# Nanobody substitutions against an Actinoplanes anti-sigma factor antagonist

The target is an anti-sigma factor antagonist from Actinoplanes: MPDDYFTILRSPAPGVITVALTGDLDIGARDEIRESLLAAVEDAAPDEARLVVDLRGVRFIDSEAVSAILEGYLAAEAAGIGFRLAGALGIVRRVFDVIGLQHLFES

The starting nanobody, numbered sequentially rather than by an antibody scheme, is: QLQLVESGGGLVQAGGSMRLSCAASGFSSIDIMGWHRQAPGKQRELVAKISGNTITMDDSVKGRFTISRDNTKNTVYLQMNSLKVEDTAVYYCAAEIRSGSYRTIYWGQGTQVTVSS

Here is the predicted structure of the unmutated complex.
Amino acid sequence: MPDDYFTILRSPAPGVITVALTGDLDIGARDEIRESLLAAVEDAAPDEARLVVDLRGVRFIDSEAVSAILEGYLAAEAAGIGFRLAGALGIVRRVFDVIGLQHLFES
Amino acid sequence: QLQLVESGGGLVQAGGSMRLSCAASGFSSIDIMGWHRQAPGKQRELVAKISGNTITMDDSVKGRFTISRDNTKNTVYLQMNSLKVEDTAVYYCAAEIRSGSYRTIYWGQGTQVTVSS
């Protein structure tokens, strides 16, 4: 894979849609992250499914990618859909802690 | 004209592997390509689709199936490993095109995949 490659894997299941983000998440991934999460919220709404964003595979994340994730969170909140972050490790987790979003990792 | 040409279906024993291919021709651009399947007596369901770096994959095939796309050939592939009898279905290639605020889905003719025990 190229050094700046990323993947977004959406896995719909009963009651939950998991969106796993992998790789380097920066300005190059921002729009696609936003669009994927907004689409996941739209897909979850008819069934009142929860949305889980899995960050286990993220190697790097910057403020542009965090902003895209936050837009997904705000859209989920507006639609009344549960939203959680999961799996962030090391520096990636610290990014969310520093900006005050650590509560999104709670089940 | 606009065509989706599928290949790769057939009969395989449980535990085996199979690769489906679907080449799209005549399209100026394709937003999403993917695979759906319809088992006897069931509704057509999404198996996997890919757009850019985003993959949507049904949880029942996650870890066993892999979708990939060659944009230079406008071709989508479905690698199916560890096949189970319940994977038996007609598999349909799909291409989704956005035109303004409207989306159109084009379907292939379908290819039979039969998994024997």

All structures and binding outcomes here are computed predictions, not experimental measurements.

## Round 1: T56I

Binder T56, in CDR2, rests against target R10 and P12. Replacing it with isoleucine is favored by the calculation, and the variant becomes the parent sequence on which further substitutions are made. I56 touches only R10. A hydrocarbon side chain may suit the aliphatic stem of that arginine, although no added contact explains the gain.

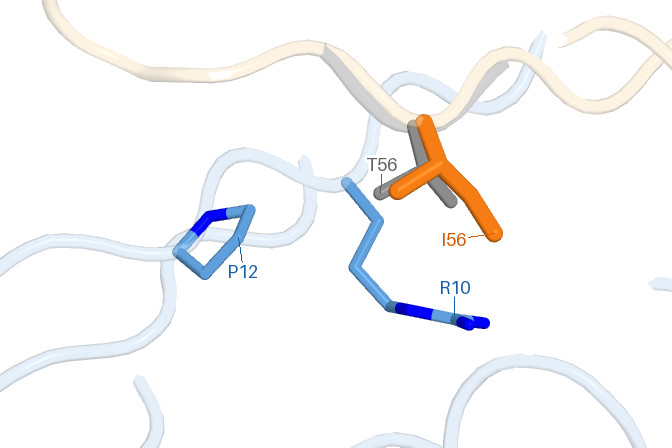
T56I beside target R10 and P12, with the old side chain in gray, the new one in orange and target residues in blue. In every panel, a dashed line is a polar contact in that particular model; some don't hold up in repeat predictions, and the text doesn't count them.

## Round 2: I97V and S99R

Binder I97 and S99 sit in CDR3, and neither has a lasting contact with the target. The variant is a poorer predicted binder and is dropped. It has no reliable placement on the target, so contacts cannot say whether the smaller side chain or the added charge is responsible.

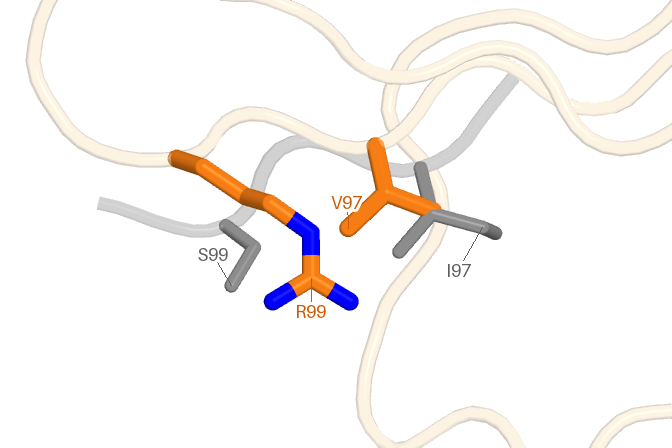
I97V and S99R, with no target residue near enough to draw.

## Round 3: N53V and M57I

In CDR2, binder N53 lies against target F6 and hydrogen-bonds to its backbone, while its own main chain bonds to target I8 and E32. Binder M57 pairs backbone to backbone with target R10. The calculation strongly disfavors the substitutions, and the parent sequence stands. No dependable complex emerges. Valine cannot make the side-chain hydrogen bond to F6, a plausible cost, but M57I may also contribute.

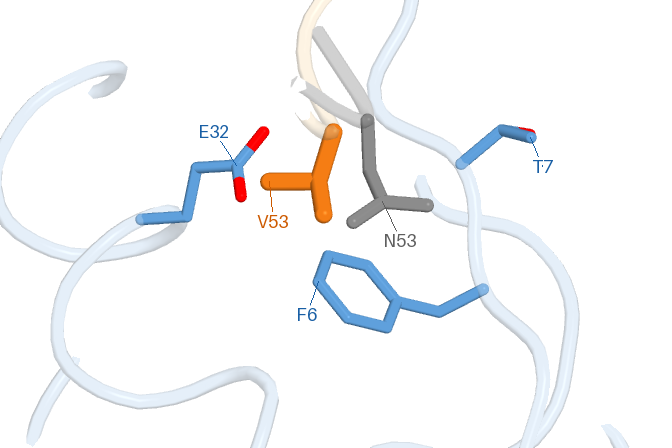
N53V overlaid on the parent's pose, near target F6, T7 and E32.

## Round 4: I56T and I97V

Binder I56, which leans on target R10, reverts to threonine, and I97, with no regular target partner, is shortened. This combination is disfavored and set aside. Its binding mode is uncertain. Undoing the first round's gain could account for the result, but the two effects are not separated.

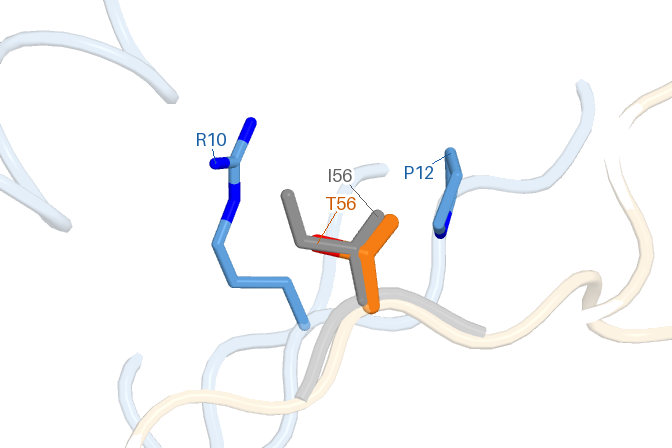
I56T with target R10 and P12.

## Round 5: G52K and N53Y

Binder G52, in CDR2, only grazes target E32, while N53 bonds to target F6, I8 and E32. Enlarging both gives a poorer predicted binder, so neither change is kept. The variant finds no clear position on the target. A tyrosine ring may fit badly where a small amide meets the F6 backbone, though the lysine's share is unknown.

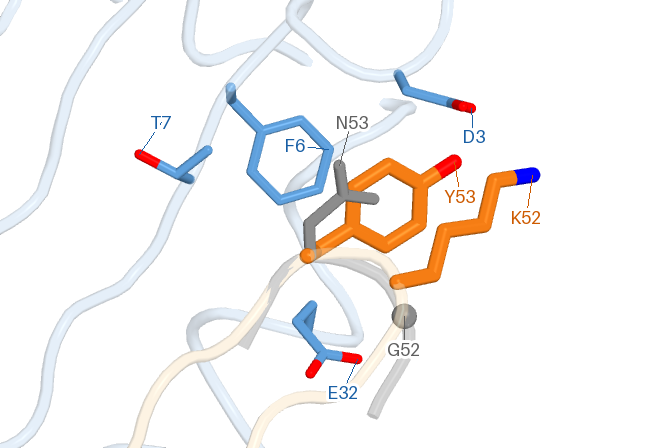
G52K and N53Y near target D3, F6, T7 and E32.

## Round 6: S51G and N53R

Binder S51, also in CDR2, brushes target E32, and N53 again starts from its contacts with target F6, I8 and E32. The result is a better predicted binder, and both substitutions enter the parent sequence.

G51 remains marginal to the interface. R53 preserves the asparagine's contacts and adds a hydrogen bond to the backbone of target D3. Arginine's length and multiple donors probably let it reach the acidic N-terminal loop while still holding F6, although this round does not isolate it from S51G.

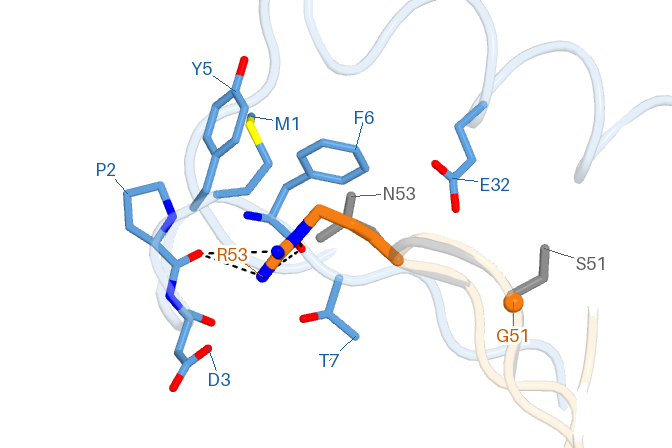
S51G and N53R among target P2, D3, Y5, F6 and E32.

## Round 7: R53N and I56T

Two binder residues revert: R53, which bonds to the backbone of target D3 and F6, and I56, which rests on target R10. The calculation disfavors the pair, leaving the parent sequence in place.

N53 touches target M1 and F6 but lacks the arginine's side-chain hydrogen bonds. T56 bonds to R10 and regains target P12. Elsewhere, binder R98 forms a salt bridge with target E35, and binder K49 comes close to the like-charged R10. The lost bonds and this repulsion may outweigh the new contacts.

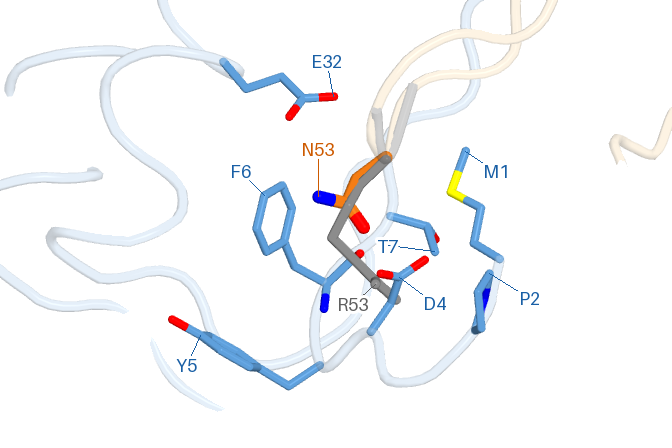
R53N near target M1, P2, Y5, F6 and E32.

## Round 8: R53K

Lysine replaces binder R53, retaining the positive charge of the side chain that reaches target D3 and F6. The variant is a poorer predicted binder and is not kept. K53 still lies on F6 and makes the main-chain bonds to target I8 and E32, but the bonds to the D3 and F6 backbone disappear. This single substitution suggests that charge is not enough, and that the guanidinium group's arrangement of donors matters.

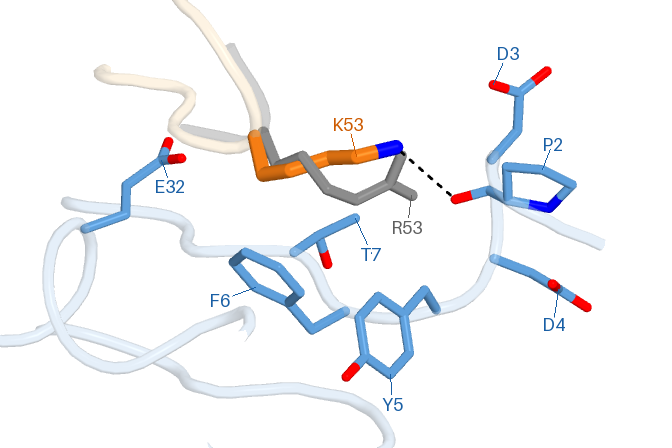
R53K near target P2, D3, Y5, F6 and E32.

## Round 9: S28T and I56T

Binder S28, in CDR1, has no persistent target contact, and I56 sits against target R10. The calculation rates the variant about level with the parent sequence, which is retained. T28 stays out of the interface, while T56 hydrogen-bonds to R10 and touches both it and target P12. Polar contact may thus stand in for nonpolar packing here, unless S28T is masking a loss.

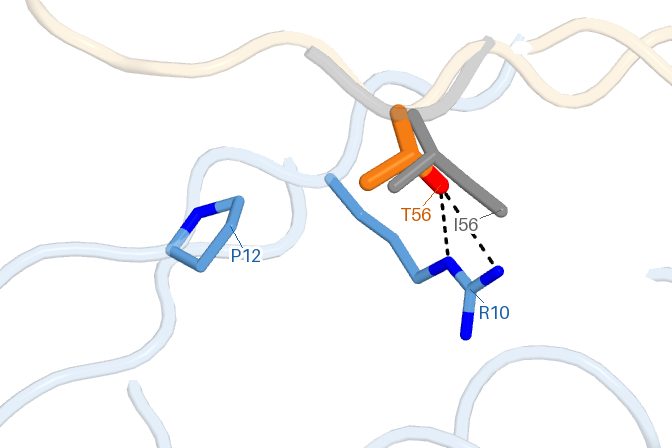
I56T beside target R10 and P12.

## Round 10: R53L

Binder R53, with its packing on target F6 and bonds to the D3 and F6 backbone, gives way to leucine. This is a much poorer predicted binder, and arginine stays. No well-defined complex is obtained. Leucine offers nonpolar surface but neither charge nor side-chain donors, so packing on F6 alone seems insufficient.

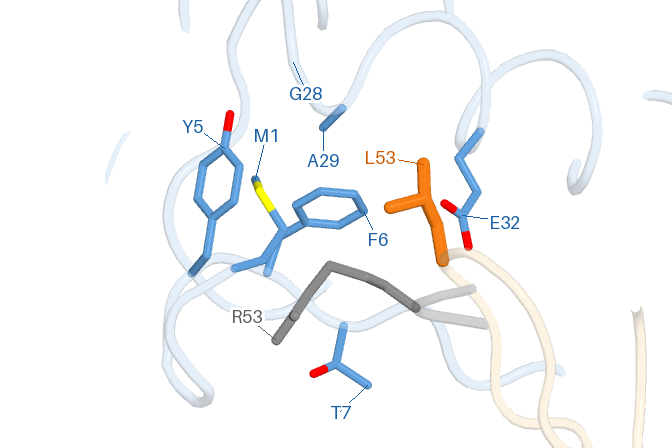
R53L overlaid on the parent's pose, near target M1, Y5, F6 and E32.

## Round 11: I97V and Y102D

Neither binder I97 nor Y102, both in CDR3, consistently touches the target. Changing them together is favored by the calculation, and both substitutions are carried forward. V97 and D102 also lack stable target contacts, so the interface does not explain the gain. I97V has appeared in two disfavored pairs, which hints at a role for Y102D without establishing it.

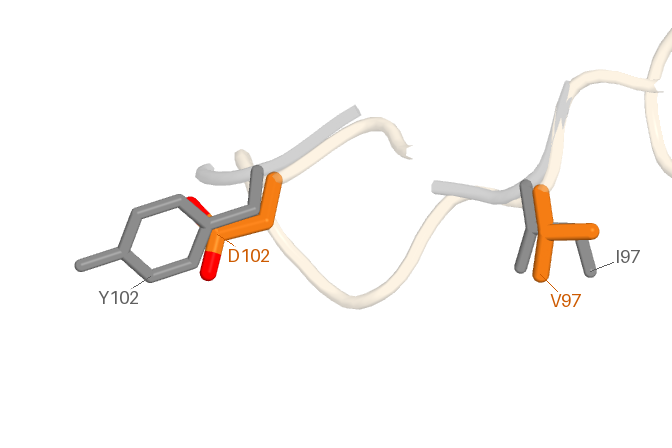
I97V and Y102D, with no target residue within drawing range.

## Round 12: I32W and G52K

Binder I32, in CDR1, makes no sustained target contact, and binder G52 skims target E32. The pair yields a better predicted binder and joins the parent sequence.

W32 gains no target partner, and K52 has only a glancing contact with E32. Longer-range attraction between lysine and glutamate is possible, but no salt bridge is seen. In this design binder R53 bonds to the backbone of target P2 instead of D3 and also rests on target Y5. G52K is evidently tolerated here, which points suspicion in round 5 toward N53Y.

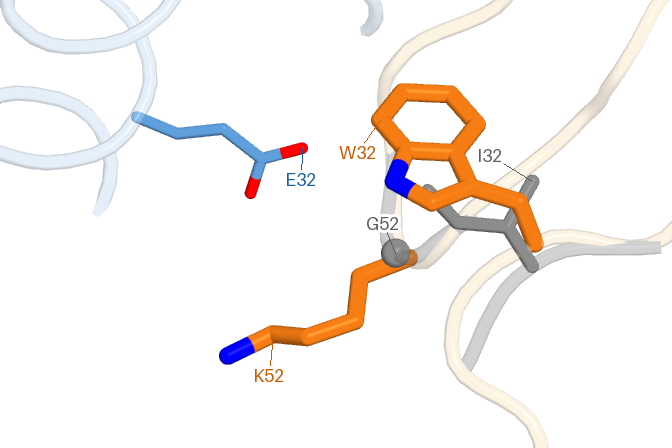
Binder substitutions I32W and G52K, with target E32.

## Round 13: K52G and I56T

Binder K52, at the fringe of target E32, and I56, against target R10, return to their starting identities. The reversal is disfavored and discarded. G52 still grazes E32, and T56 again bonds to R10 and touches target P12. Because I56T comes with little net change in round 9, losing the lysine may be the greater cost, though the contacts do not show why.

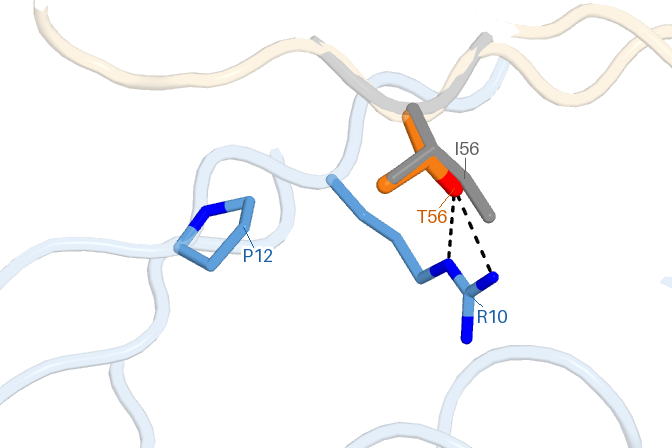
I56T next to target R10 and P12.

## Round 14: R53Y and T54Y

Binder R53 engages target P2, Y5 and F6 as well as I8 and E32. Its neighbor T54 lies against I8 and hydrogen-bonds to E32 through both side chain and backbone. Two tyrosines here are strongly disfavored, and the parent sequence is unchanged. The variant cannot be placed with certainty. The rings probably disrupt the hydrogen bonds and may crowd the space between the target's strand and helix.

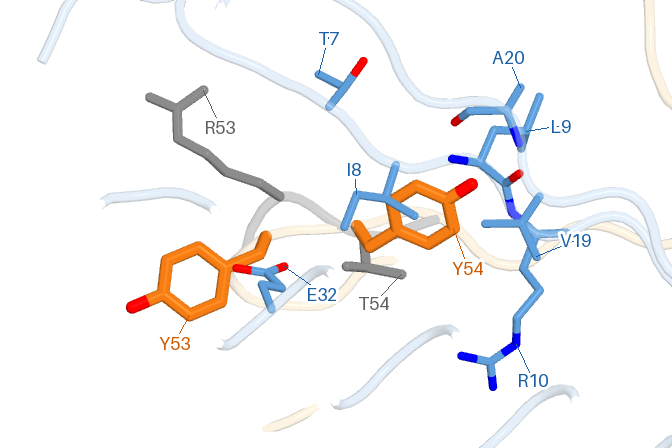
R53Y and T54Y overlaid on the parent's pose, near target T7, I8, R10 and E32.

## Round 15: I56T and M57Y

Both binder residues meet target R10, I56 by packing and M57 through the backbone. The substitutions produce a far poorer predicted binder and are rejected. No settled binding mode results. Since threonine at 56 is compatible with the interface in other rounds, the bulky tyrosine is the likelier cause, perhaps by disturbing the backbone pairing.

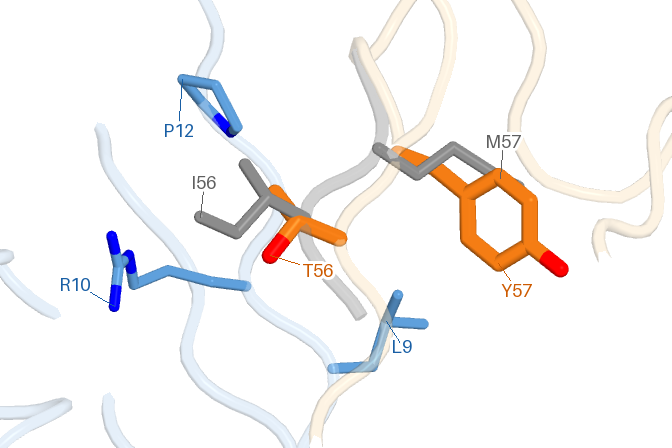
I56T and M57Y overlaid on the parent's pose, beside target L9, R10 and P12.

## Round 16: I56V and M57D

The same two binder contacts with target R10 now receive valine and aspartate. The calculation disfavors this variant by a wide margin, and neither substitution is adopted. Its position on the target is unresolved. Aspartate is generally a poor strand former and might weaken the pairing at 57, while valine offers less packing surface at 56.

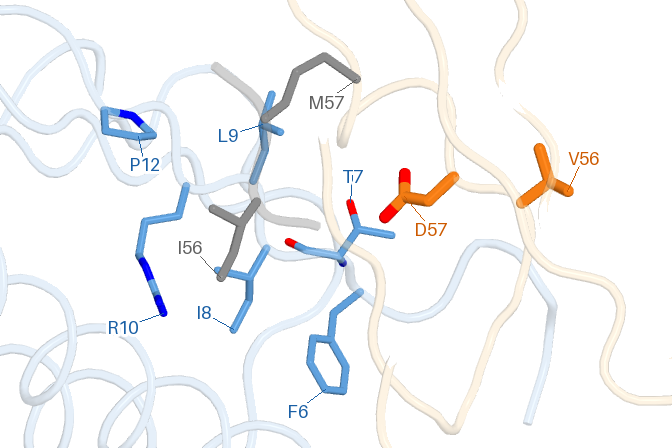
I56V and M57D overlaid on the parent's pose, along target I8, L9, R10 and P12.

## Round 17: K52N and R53W

Binder K52 lightly touches target E32, and R53 bonds to the backbone of target P2 and F6. With asparagine and tryptophan, predicted binding is much poorer, so the parent sequence holds. There is no trustworthy complex to inspect. A rigid indole is unlikely to reproduce arginine's hydrogen bonds, and the pair also removes two positive charges near an acidic surface.

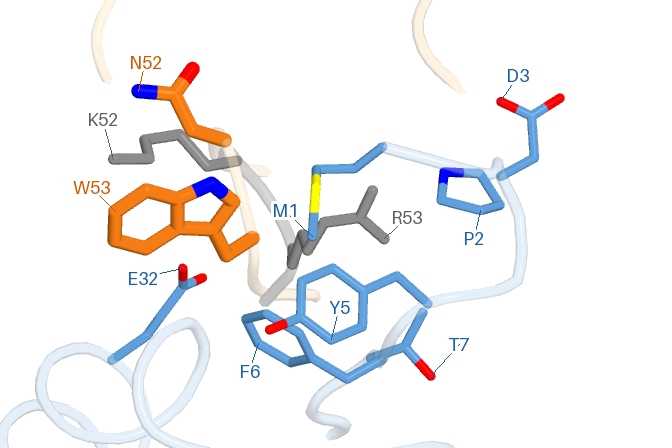
K52N and R53W overlaid on the parent's pose, near target P2, Y5, F6 and E32.

## Round 18: R53G and I56T

Binder R53 loses the side chain that reaches target P2, Y5 and F6, and I56, on target R10, becomes threonine. The variant is heavily disfavored and is not retained. It adopts no clear binding geometry. Given the milder results with I56T in rounds 9 and 13, glycine is probably the main cause, removing contacts and loosening the backbone that pairs with target I8.

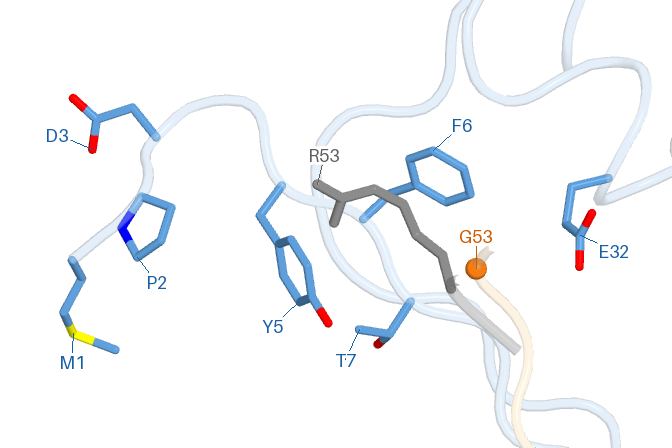
R53G near target P2, D3, Y5, F6 and E32.

## The best design and what the target favors

The best design is the parent sequence from round 12, carrying I32W, S51G, G52K, N53R, T56I, I97V and Y102D: QLQLVESGGGLVQAGGSMRLSCAASGFSSIDWMGWHRQAPGKQRELVAKIGKRTIIMDDSVKGRFTISRDNTKNTVYLQMNSLKVEDTAVYYCAAEVRSGSDRTIYWGQGTQVTVSS

It is a far better predicted binder than the starting nanobody, and its modelled interface is well defined.

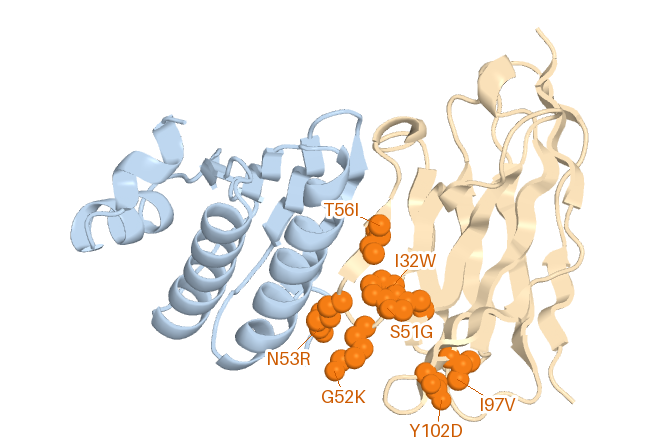
The final complex, with the target in pale blue, the binder in pale orange and side chains that differ from the start as orange spheres.

The predictions favor a binder that lays CDR2 alongside the target's strand. The backbones of binder R53, I55 and M57 pair with target I8 and R10, and I55 packs against target L9. Binder framework residues extend the contact, D59 to target P12 and A13, and K62 to target L9 and S11. CDR1 and CDR3 make no steady contribution to these contacts, so any benefit from their substitutions is unexplained.

The clearest side-chain preference is for arginine at binder position 53, which packs on target Y5 and F6 while donating hydrogen bonds to the nearby backbone. The favored designs keep a small polar threonine at 54 for target E32 and a flexible methionine at 57, although neither position is varied alone. Isoleucine at 56 is favored over threonine in some settings, and lysine at 52 may help.

The predictions argue against lysine and especially leucine at 53. Paired substitutions also caution against valine, glycine or aromatic residues there, tyrosine at 54, and isoleucine, tyrosine or aspartate at 57.